Interviewer: A strand cysteine pairs its backbone with the antibody at this site on a Lentisphaeria (2Fe-2S) ferredoxin domain-containing protein.

The target is: MKHTIVICMGSSCFARGNKRNLKIIEEYLAGHRIDCTLTGRGCVGKCRTGPNLSIDGENFERVDSESLIDLLEAKLKER

The starting Fv is: VH: QITLKESGPTLVKPTQTLTLTCTFSGFSLDDKDAVLSWIRQPPGKALEWLASIKGGNFEIYNPSLKSRLTVTKDTSKNQVVLTMTNMDPVDTATYYCAREKDRVFLYWGQGTLVTVSS VL: DIQMTQSPSSLSTSVGDRVTITCRASQDIEDDLAWYQQKPGKAPKLLIYDASTLHSGVASRFSGSGSGTDFTFTISSLQPEDVATYFCQQHVTLNRTFGQGTKLEIK

The two are predicted to dock like this:
Amino acid sequence: MKHTIVICMGSSCFARGNKRNLKIIEEYLAGHRIDCTLTGRGCVGKCRTGPNLSIDGENFERVDSESLIDLLEAKLKER
Amino acid sequence: QITLKESGPTLVKPTQTLTLTCTFSGFSLDDKDAVLSWIRQPPGKALEWLASIKGGNFEIYNPSLKSRLTVTKDTSKNQVVLTMTNMDPVDTATYYCAREKDRVFLYWGQGTLVTVSS
Amino acid sequence: DIQMTQSPSSLSTSVGDRVTITCRASQDIEDDLAWYQQKPGKAPKLLIYDASTLHSGVASRFSGSGSGTDFTFTISSLQPEDVATYFCQQHVTLNRTFGQGTKLEIK
Repeated sequence: MKHTIVICMGSSCFARGNKRNLKIIEEYLAGHRIDCTLTGRGCVGKCRTGPNLSIDGENFERVDSESLIDLLEAKLKER
Repeated sequence: QITLKESGPTLVKPTQTLTLTCTFSGFSLDDKDAVLSWIRQPPGKALEWLASIKGGNFEIYNPSLKSRLTVTKDTSKNQVVLTMTNMDPVDTATYYCAREKDRVFLYWGQGTLVTVSS
Repeated sequence: DIQMTQSPSSLSTSVGDRVTITCRASQDIEDDLAWYQQKPGKAPKLLIYDASTLHSGVASRFSGSGSGTDFTFTISSLQPEDVATYFCQQHVTLNRTFGQGTKLEIK
């Protein structure tokens, strides 16, 4: 299955941690050889809930780097 | 020694789909660090990144063009294919493929000029 | 998107002169900035990445400096073969963006 991740790359989301999150996501996708389309977007009026991202159309807010691996495991791995 | 070469049509009519092929040597897209990218440059204008594909694991698209772009690979032929739909005269540009590392473009093909005209 | 703005848009100087080109990012990009040289009819060539790191095989007269939003590219002593257009590019985000270019000519 090909997954889709959209990550907010607006300056507020980056300051809140999405720059580090982006690196973690890229390393995870490559390390697990996940078939994925990865797309960046600007803030769309959601700057205060950052860091924002979506996985397969499902939105996630206030994503910190410590819990991000668990989120990727839950959404991208087959059971 | 890394080489890259773009091939495909040089003239496309508006609304048609552009298909370009990058043939490369000196590395494999199966390499974990291998990233191949498409960049275009309208005559006399700035470079614009279009898309990247990494190891066949994932693709990354310029969000302003995402709905029009598809990048695919054929690792047995050392080729990557760019497809861009609904071409318009403003899409006239030299199209480059490049090997990147850490989002920096280290090795470039010679480019191919694609003209979009009636 | 991170907008990259170069200054000046064109520049005409003499052989042996010091050349300075600036690049400004619309947001903090730390030191994730690259500089490229593009001669007429050719693909770009990477000169500098990480704001100040010279790419392998690039002449030592080229240098870069800066961090955050303001960056400077310098040719210490202009040579005839340096006639080209120079571009900056941020490499911090997924959407790689380039400056509009600075065309360098010799008087």

Designer: Nothing here has been made or assayed; structures and binding effects alike are predictions. Numbering is sequential along each chain. HC and LC mark heavy- and light-chain residues, and unmarked residues are the target's.

Interviewer: HC Glu59 pairs backbones with Cys36 and Leu38, salt-bridges Lys2 and hydrogen-bonds to Thr37, which HC Tyr61 also touches. What does HC Glu59Ala/Tyr61Arg do to the interaction?

Designer: It is predicted to loosen it. No reliable pose emerges, so neither mutation can be singled out.

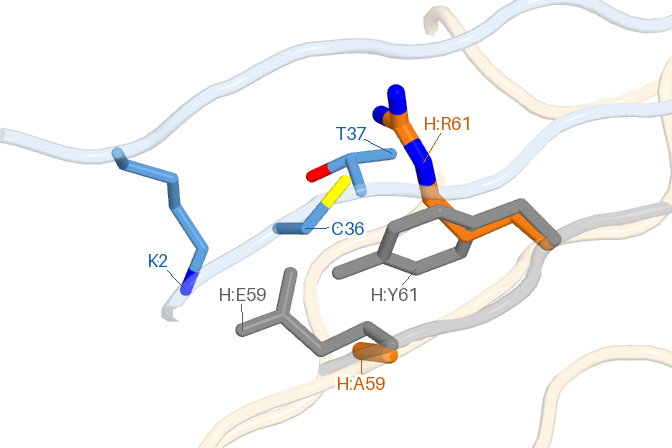
HC Glu59Ala/Tyr61Arg is overlaid on the earlier pose, with old side chains gray, new ones orange, and target Lys2, Cys36 and Thr37 blue. Here and below, any dashes link polar atoms that lie close in one sampled model; some don't hold up in repeat predictions, and the text doesn't count them.

Interviewer: LC Glu30 salt-bridges Lys19, and LC Thr93 rests on Met9 and Phe14. Does LC Glu30Asp/Thr93Ile improve complementarity?

Designer: No, predicted binding is about unchanged, so the start remains the current lead. Aspartate keeps the bridge and isoleucine both hydrophobic partners, probably making them adequate substitutes.

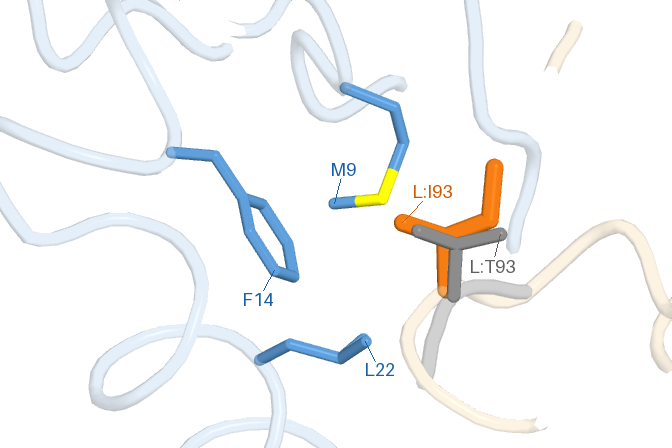
LC Thr93Ile is shown with target Met9, Phe14 and Leu22.

Interviewer: HC Asn57 touches Arg33 and pairs backbones with Cys36, while HC Arg103 salt-bridges Glu26. Would you keep HC Asn57Val/Arg103Phe?

Designer: Drop it; predicted binding suffers. The antibody's placement is uncertain, leaving the cause open.

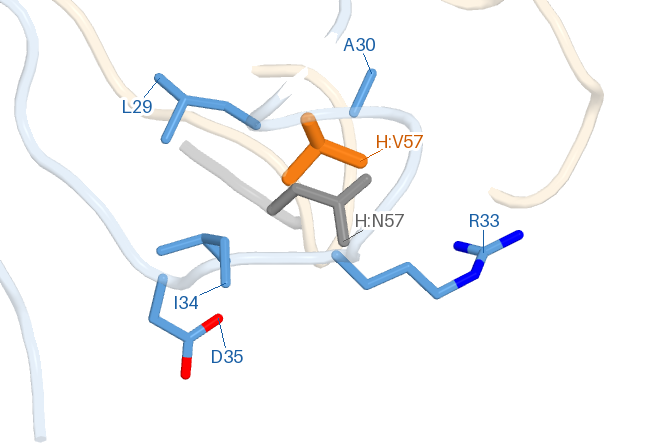
HC Asn57Val is overlaid on the earlier pose near target Arg33 and Ile34.

Interviewer: Would HC Asn57His/LC Asp32Thr, changing that Arg33 neighbour and a salt-bridge partner of Lys19, destabilise the complex?

Designer: Yes, that is the prediction. Losing an acid beside Lys19 may contribute, but there is no dependable structure to check.

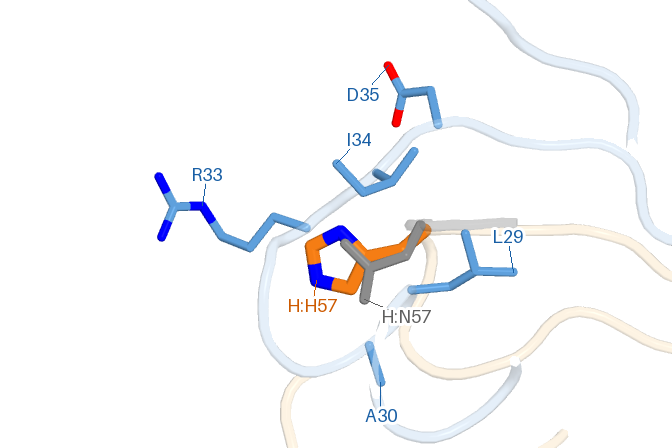
HC Asn57His is shown with target Arg33 and Ile34.

Interviewer: HC Phe58 contacts Leu29, Ala30 and Cys36; LC Leu94 contacts Met9, Leu22 and Leu38. How does HC Phe58Met/LC Leu94Trp compare with the current lead?

Designer: Its computed affinity falls short. Tryptophan may crowd that hydrophobic patch, though the pose is unresolved and the methionine could also matter.

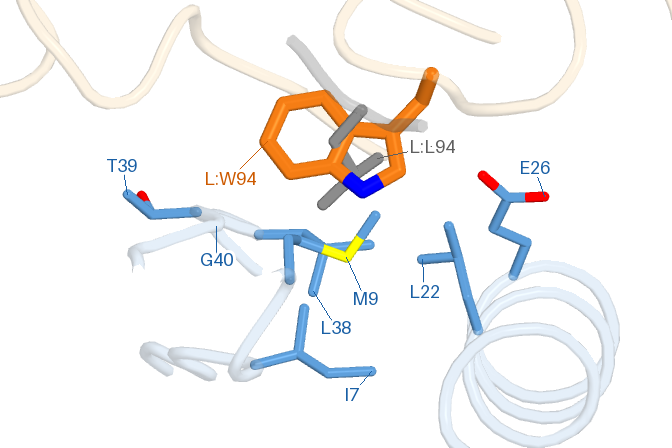
LC Leu94Trp is shown with target Met9, Leu22 and Leu38.

Interviewer: LC Gln27, in CDR-L1, lies against Ser11. Say what LC Gln27Asn does.

Designer: It loosens the modelled interaction. The shorter amide might not reach Ser11, but the geometry is too uncertain to tell.

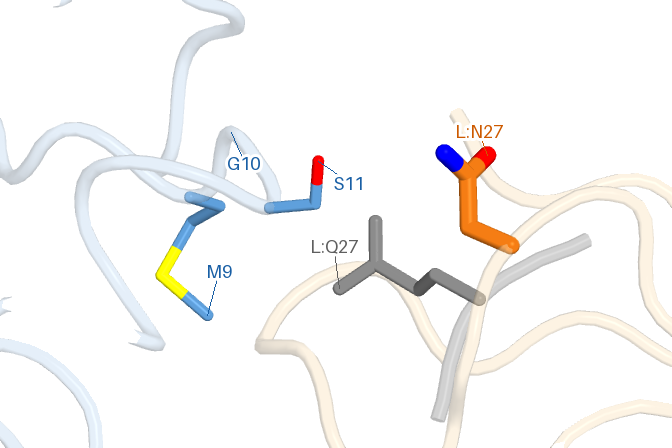
LC Gln27Asn is shown with target Met9, Gly10 and Ser11.

Interviewer: HC Ile60 touches Leu38, and HC Arg103 pairs with Glu26. Does HC Ile60Phe/Arg103Leu improve the fit?

Designer: No, predicted binding worsens. With no trustworthy pose, contacts cannot explain why.

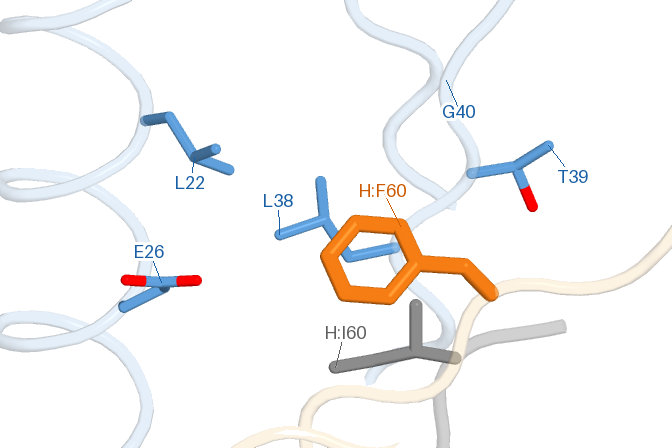
HC Ile60Phe is shown with target Leu22, Glu26 and Leu38.

Interviewer: HC Phe58Val removes the ring lying against Leu29, Ala30 and Cys36. Keep it or drop it?

Designer: Keep it; predicted binding improves greatly, making this the current lead. Valine meets Leu29 and Leu38. HC Asp30 gains a backbone hydrogen bond with Arg33, HC Asn57 bonds to Ile34's backbone, and HC Lys32 reaches Ala30, although HC Glu59 loses its Thr37 bond. A smaller, strand-favoring residue probably lets CDR-H2 settle closer.

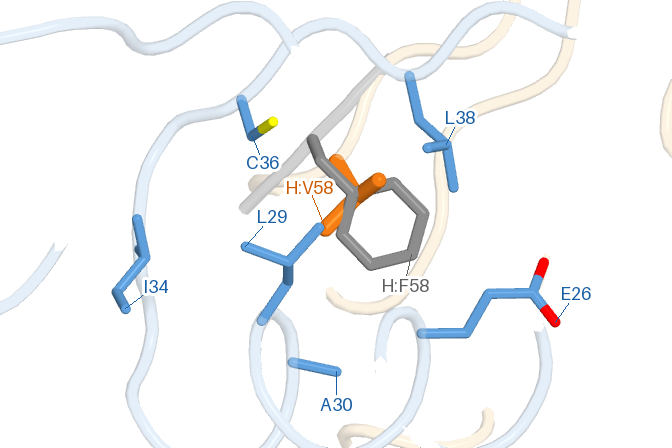
HC Phe58Val is shown with target Leu29, Ala30, Cys36 and Leu38.

Interviewer: HC Asn57 now bonds to the backbones of Leu29, Ile34 and Cys36, and HC Tyr61 still touches Thr37. Would HC Asn57Asp/Tyr61Asn destabilise the complex?

Designer: Yes, it is expected to. Aspartate salt-bridges Arg33 but loses those bonds, and HC Asn61 only grazes the strand. HC Val58 releases Leu38, and HC Lys66 its bond to Thr39. One new charge pair apparently cannot repay those losses.

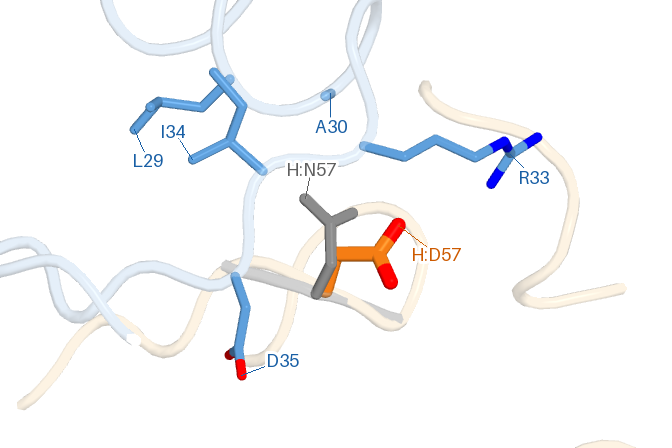
HC Asn57Asp is shown with target Leu29, Arg33 and Ile34.

Interviewer: HC Asn57Pro/Ile60Pro replaces a backbone partner of Cys36 and a side chain touching Leu38. How does it compare?

Designer: It falls far short in predicted affinity, with no settled pose. Proline lacks an amide hydrogen and restricts the backbone, so it plausibly disrupts strand pairing.

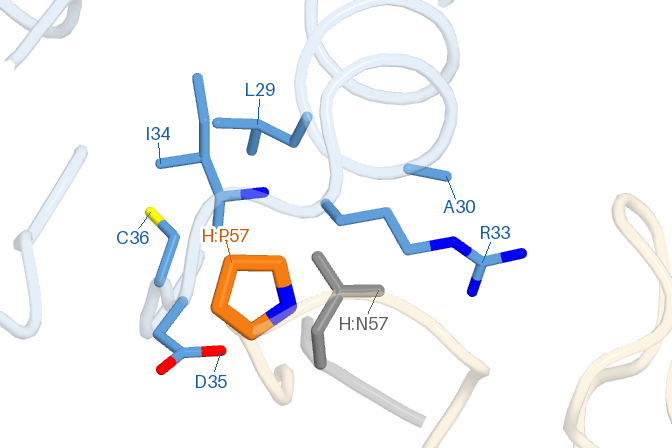
HC Asn57Pro is overlaid on the earlier pose near target Arg33, Ile34 and Cys36.

Interviewer: What does HC Glu59Lys/Arg103Gly do, replacing the salt-bridge partners of Lys2 and Glu26?

Designer: Nothing notable; the modelled interaction holds, and the current lead stays. Both bridges vanish, but HC Lys59 retains the backbone bonds to Cys36 and Leu38, suggesting that these bridges are dispensable.

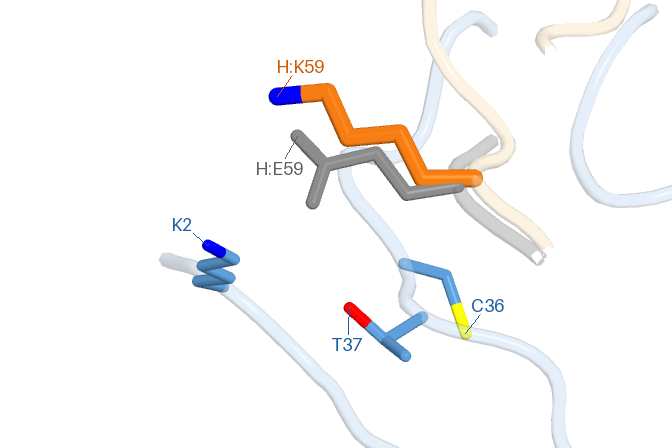
HC Glu59Lys is shown with target Lys2, Cys36 and Thr37.

Interviewer: HC Lys32 touches Ala30, and LC Val92 meets Phe14 and Lys19. Does HC Lys32Trp/LC Val92Phe improve complementarity?

Designer: No, computed binding worsens. Tryptophan keeps Ala30, but phenylalanine holds only Lys19, and LC Gln27 leaves Ser11. Those losses may explain it, though either mutation could be responsible.

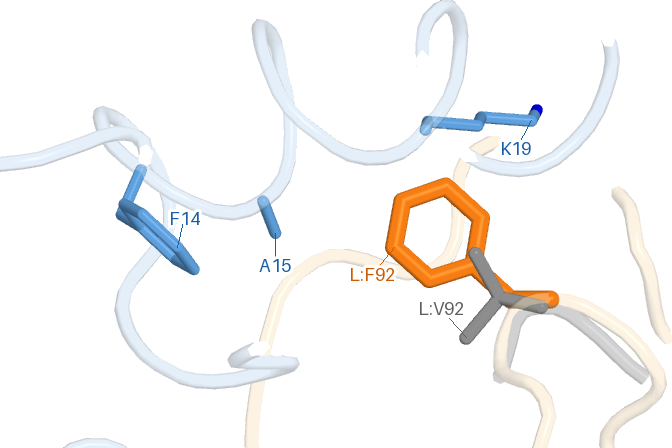
LC Val92Phe is shown with target Phe14, Ala15 and Lys19.

Interviewer: HC Asn57 sits against Arg33 and Ile34, and HC Glu59 salt-bridges Lys2. Would you keep HC Asn57Val/Glu59Lys?

Designer: Keep it as the current lead; predicted binding improves. Valine retains that packing without asparagine's side-chain bonds, lysine salt-bridges Asp35, and backbone pairing survives. HC Val58 gains Ala30 and LC Asn95 gains Met9, while HC Val58 and HC Ile60 lose Leu38.

Valine's strand preference and the new bridge may both help. Each mutation appeared in an earlier step without a gain, so context seems to matter.

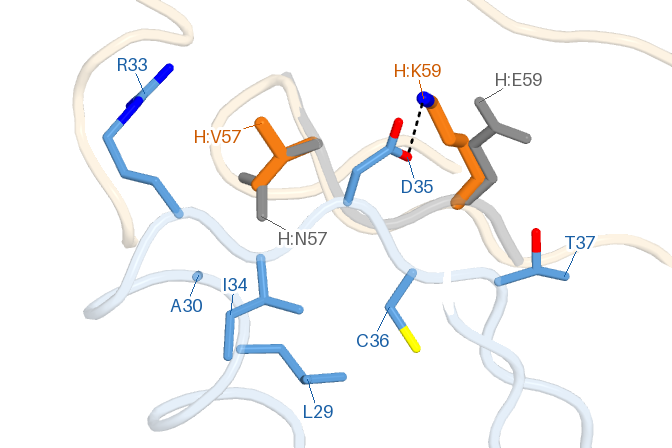
HC Asn57Val/Glu59Lys is shown with target Arg33, Ile34, Asp35 and Cys36.

Interviewer: HC Val57 touches Arg33 and Ile34; LC Leu94 touches Met9, Leu22, Leu38 and Thr39. Would HC Val57Thr/LC Leu94Ile destabilise the complex?

Designer: No, predicted stability stays about the same, and neither is carried forward. Threonine keeps the Cys36 pairing and bonds to Ile34's backbone, while isoleucine loses only Thr39. HC Ile60 regains Leu38 as LC Asn95 loses Met9, so the small trades probably cancel.

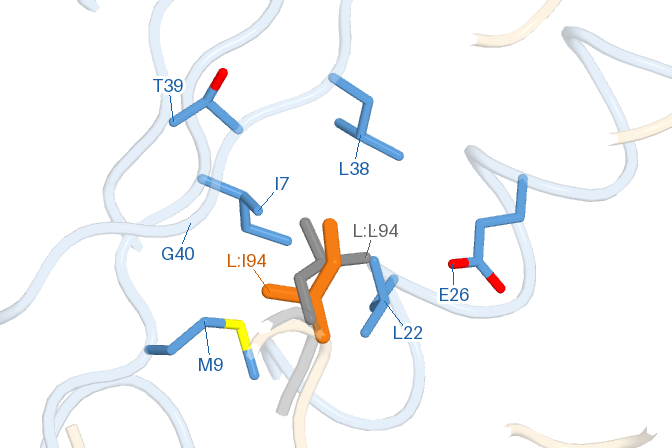
LC Leu94Ile is shown with target Met9, Leu22, Leu38 and Thr39.

Interviewer: HC Leu29 has no steady target contact, while LC Val92 meets Phe14 and Lys19. How does HC Leu29Ile/LC Val92Tyr compare?

Designer: It outperforms the current lead in predicted affinity and replaces it. Tyrosine keeps both partners, HC Ile29 stays off the target, and HC Val58 regains Leu38. The ring may cover its partners more fully, but an indirect effect of the isoleucine is also possible.

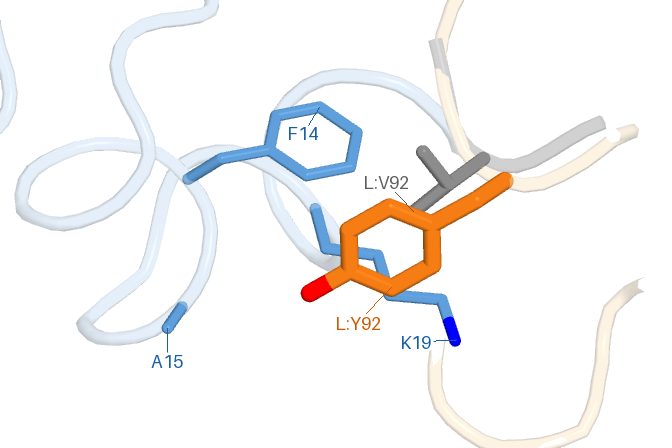
LC Val92Tyr is shown with target Phe14, Ala15 and Lys19.

Interviewer: HC Val58 contacts Leu29, Ala30 and Leu38. Say what HC Val58Ile does.

Designer: Little; the predicted interaction holds, and valine stays. Isoleucine trades Ala30 for Glu26. HC Lys54 likewise leaves Ala30 and salt-bridges Glu26, while HC Asp30 bridges Arg33. There seems to be room for one extra carbon, but no reward.

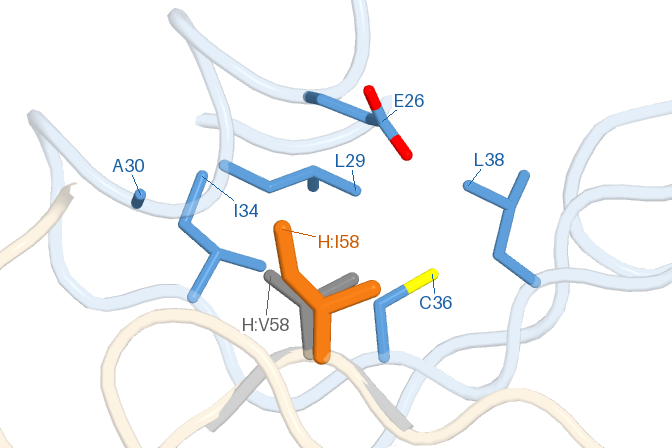
HC Val58Ile is shown with target Glu26, Leu29, Ala30 and Leu38.

Interviewer: HC Asp30 only brushes Arg33. Does HC Asp30Glu improve complementarity?

Designer: No, computed binding is essentially unchanged, so aspartate stays. Glutamate makes a salt bridge and a backbone hydrogen bond with Arg33, perhaps offset by the cost of desolvating and ordering flexible charges.

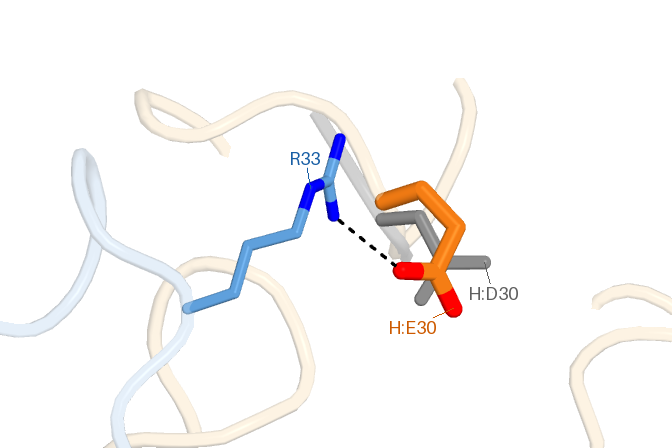
HC Asp30Glu is shown with target Arg33.

Interviewer: Which design ranks best overall?

Designer: The one carrying HC Leu29Ile/Asn57Val/Phe58Val/Glu59Lys and LC Val92Tyr. It is predicted to bind far better than the start, with a confidently modelled interface.

Its sequence is: VH: QITLKESGPTLVKPTQTLTLTCTFSGFSIDDKDAVLSWIRQPPGKALEWLASIKGGVVKIYNPSLKSRLTVTKDTSKNQVVLTMTNMDPVDTATYYCAREKDRVFLYWGQGTLVTVSS VL: DIQMTQSPSSLSTSVGDRVTITCRASQDIEDDLAWYQQKPGKAPKLLIYDASTLHSGVASRFSGSGSGTDFTFTISSLQPEDVATYFCQQHYTLNRTFGQGTKLEIK

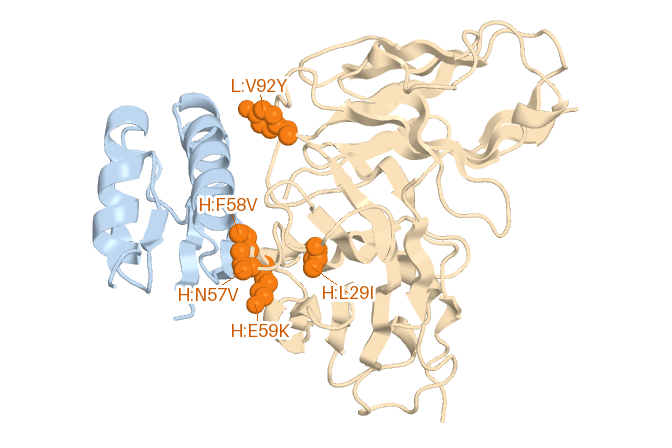
The whole final complex shows the target in pale blue, the binder in pale orange, and side chains differing from the start as orange spheres.

Interviewer: What does this target want from a binder?

Designer: The predictions favor a CDR-H2 backbone that pairs with Cys36 and Leu38 through HC positions 57 and 59. The clearest preference is valine or isoleucine over phenylalanine at HC 58, against Leu29 and Leu38. Valine or threonine at HC 57 works alongside a lysine at HC 59 facing Asp35.

They also favor CDR-L3 covering Met9, Phe14 and Leu22, with threonine or isoleucine at LC 93, leucine or isoleucine at LC 94, and tyrosine at LC 92, seen only together with HC Ile29. Acids at LC 30 and LC 32 complement Lys19, whereas salt bridges to Lys2, Glu26 and Arg33 seem to add little.

They argue against prolines in the pairing strand and against shortening LC Gln27. More tentatively, since these mutations came in pairs, they discourage replacing HC Tyr61 or LC Asp32, or putting large aromatics at HC 32, HC 60 or LC 94.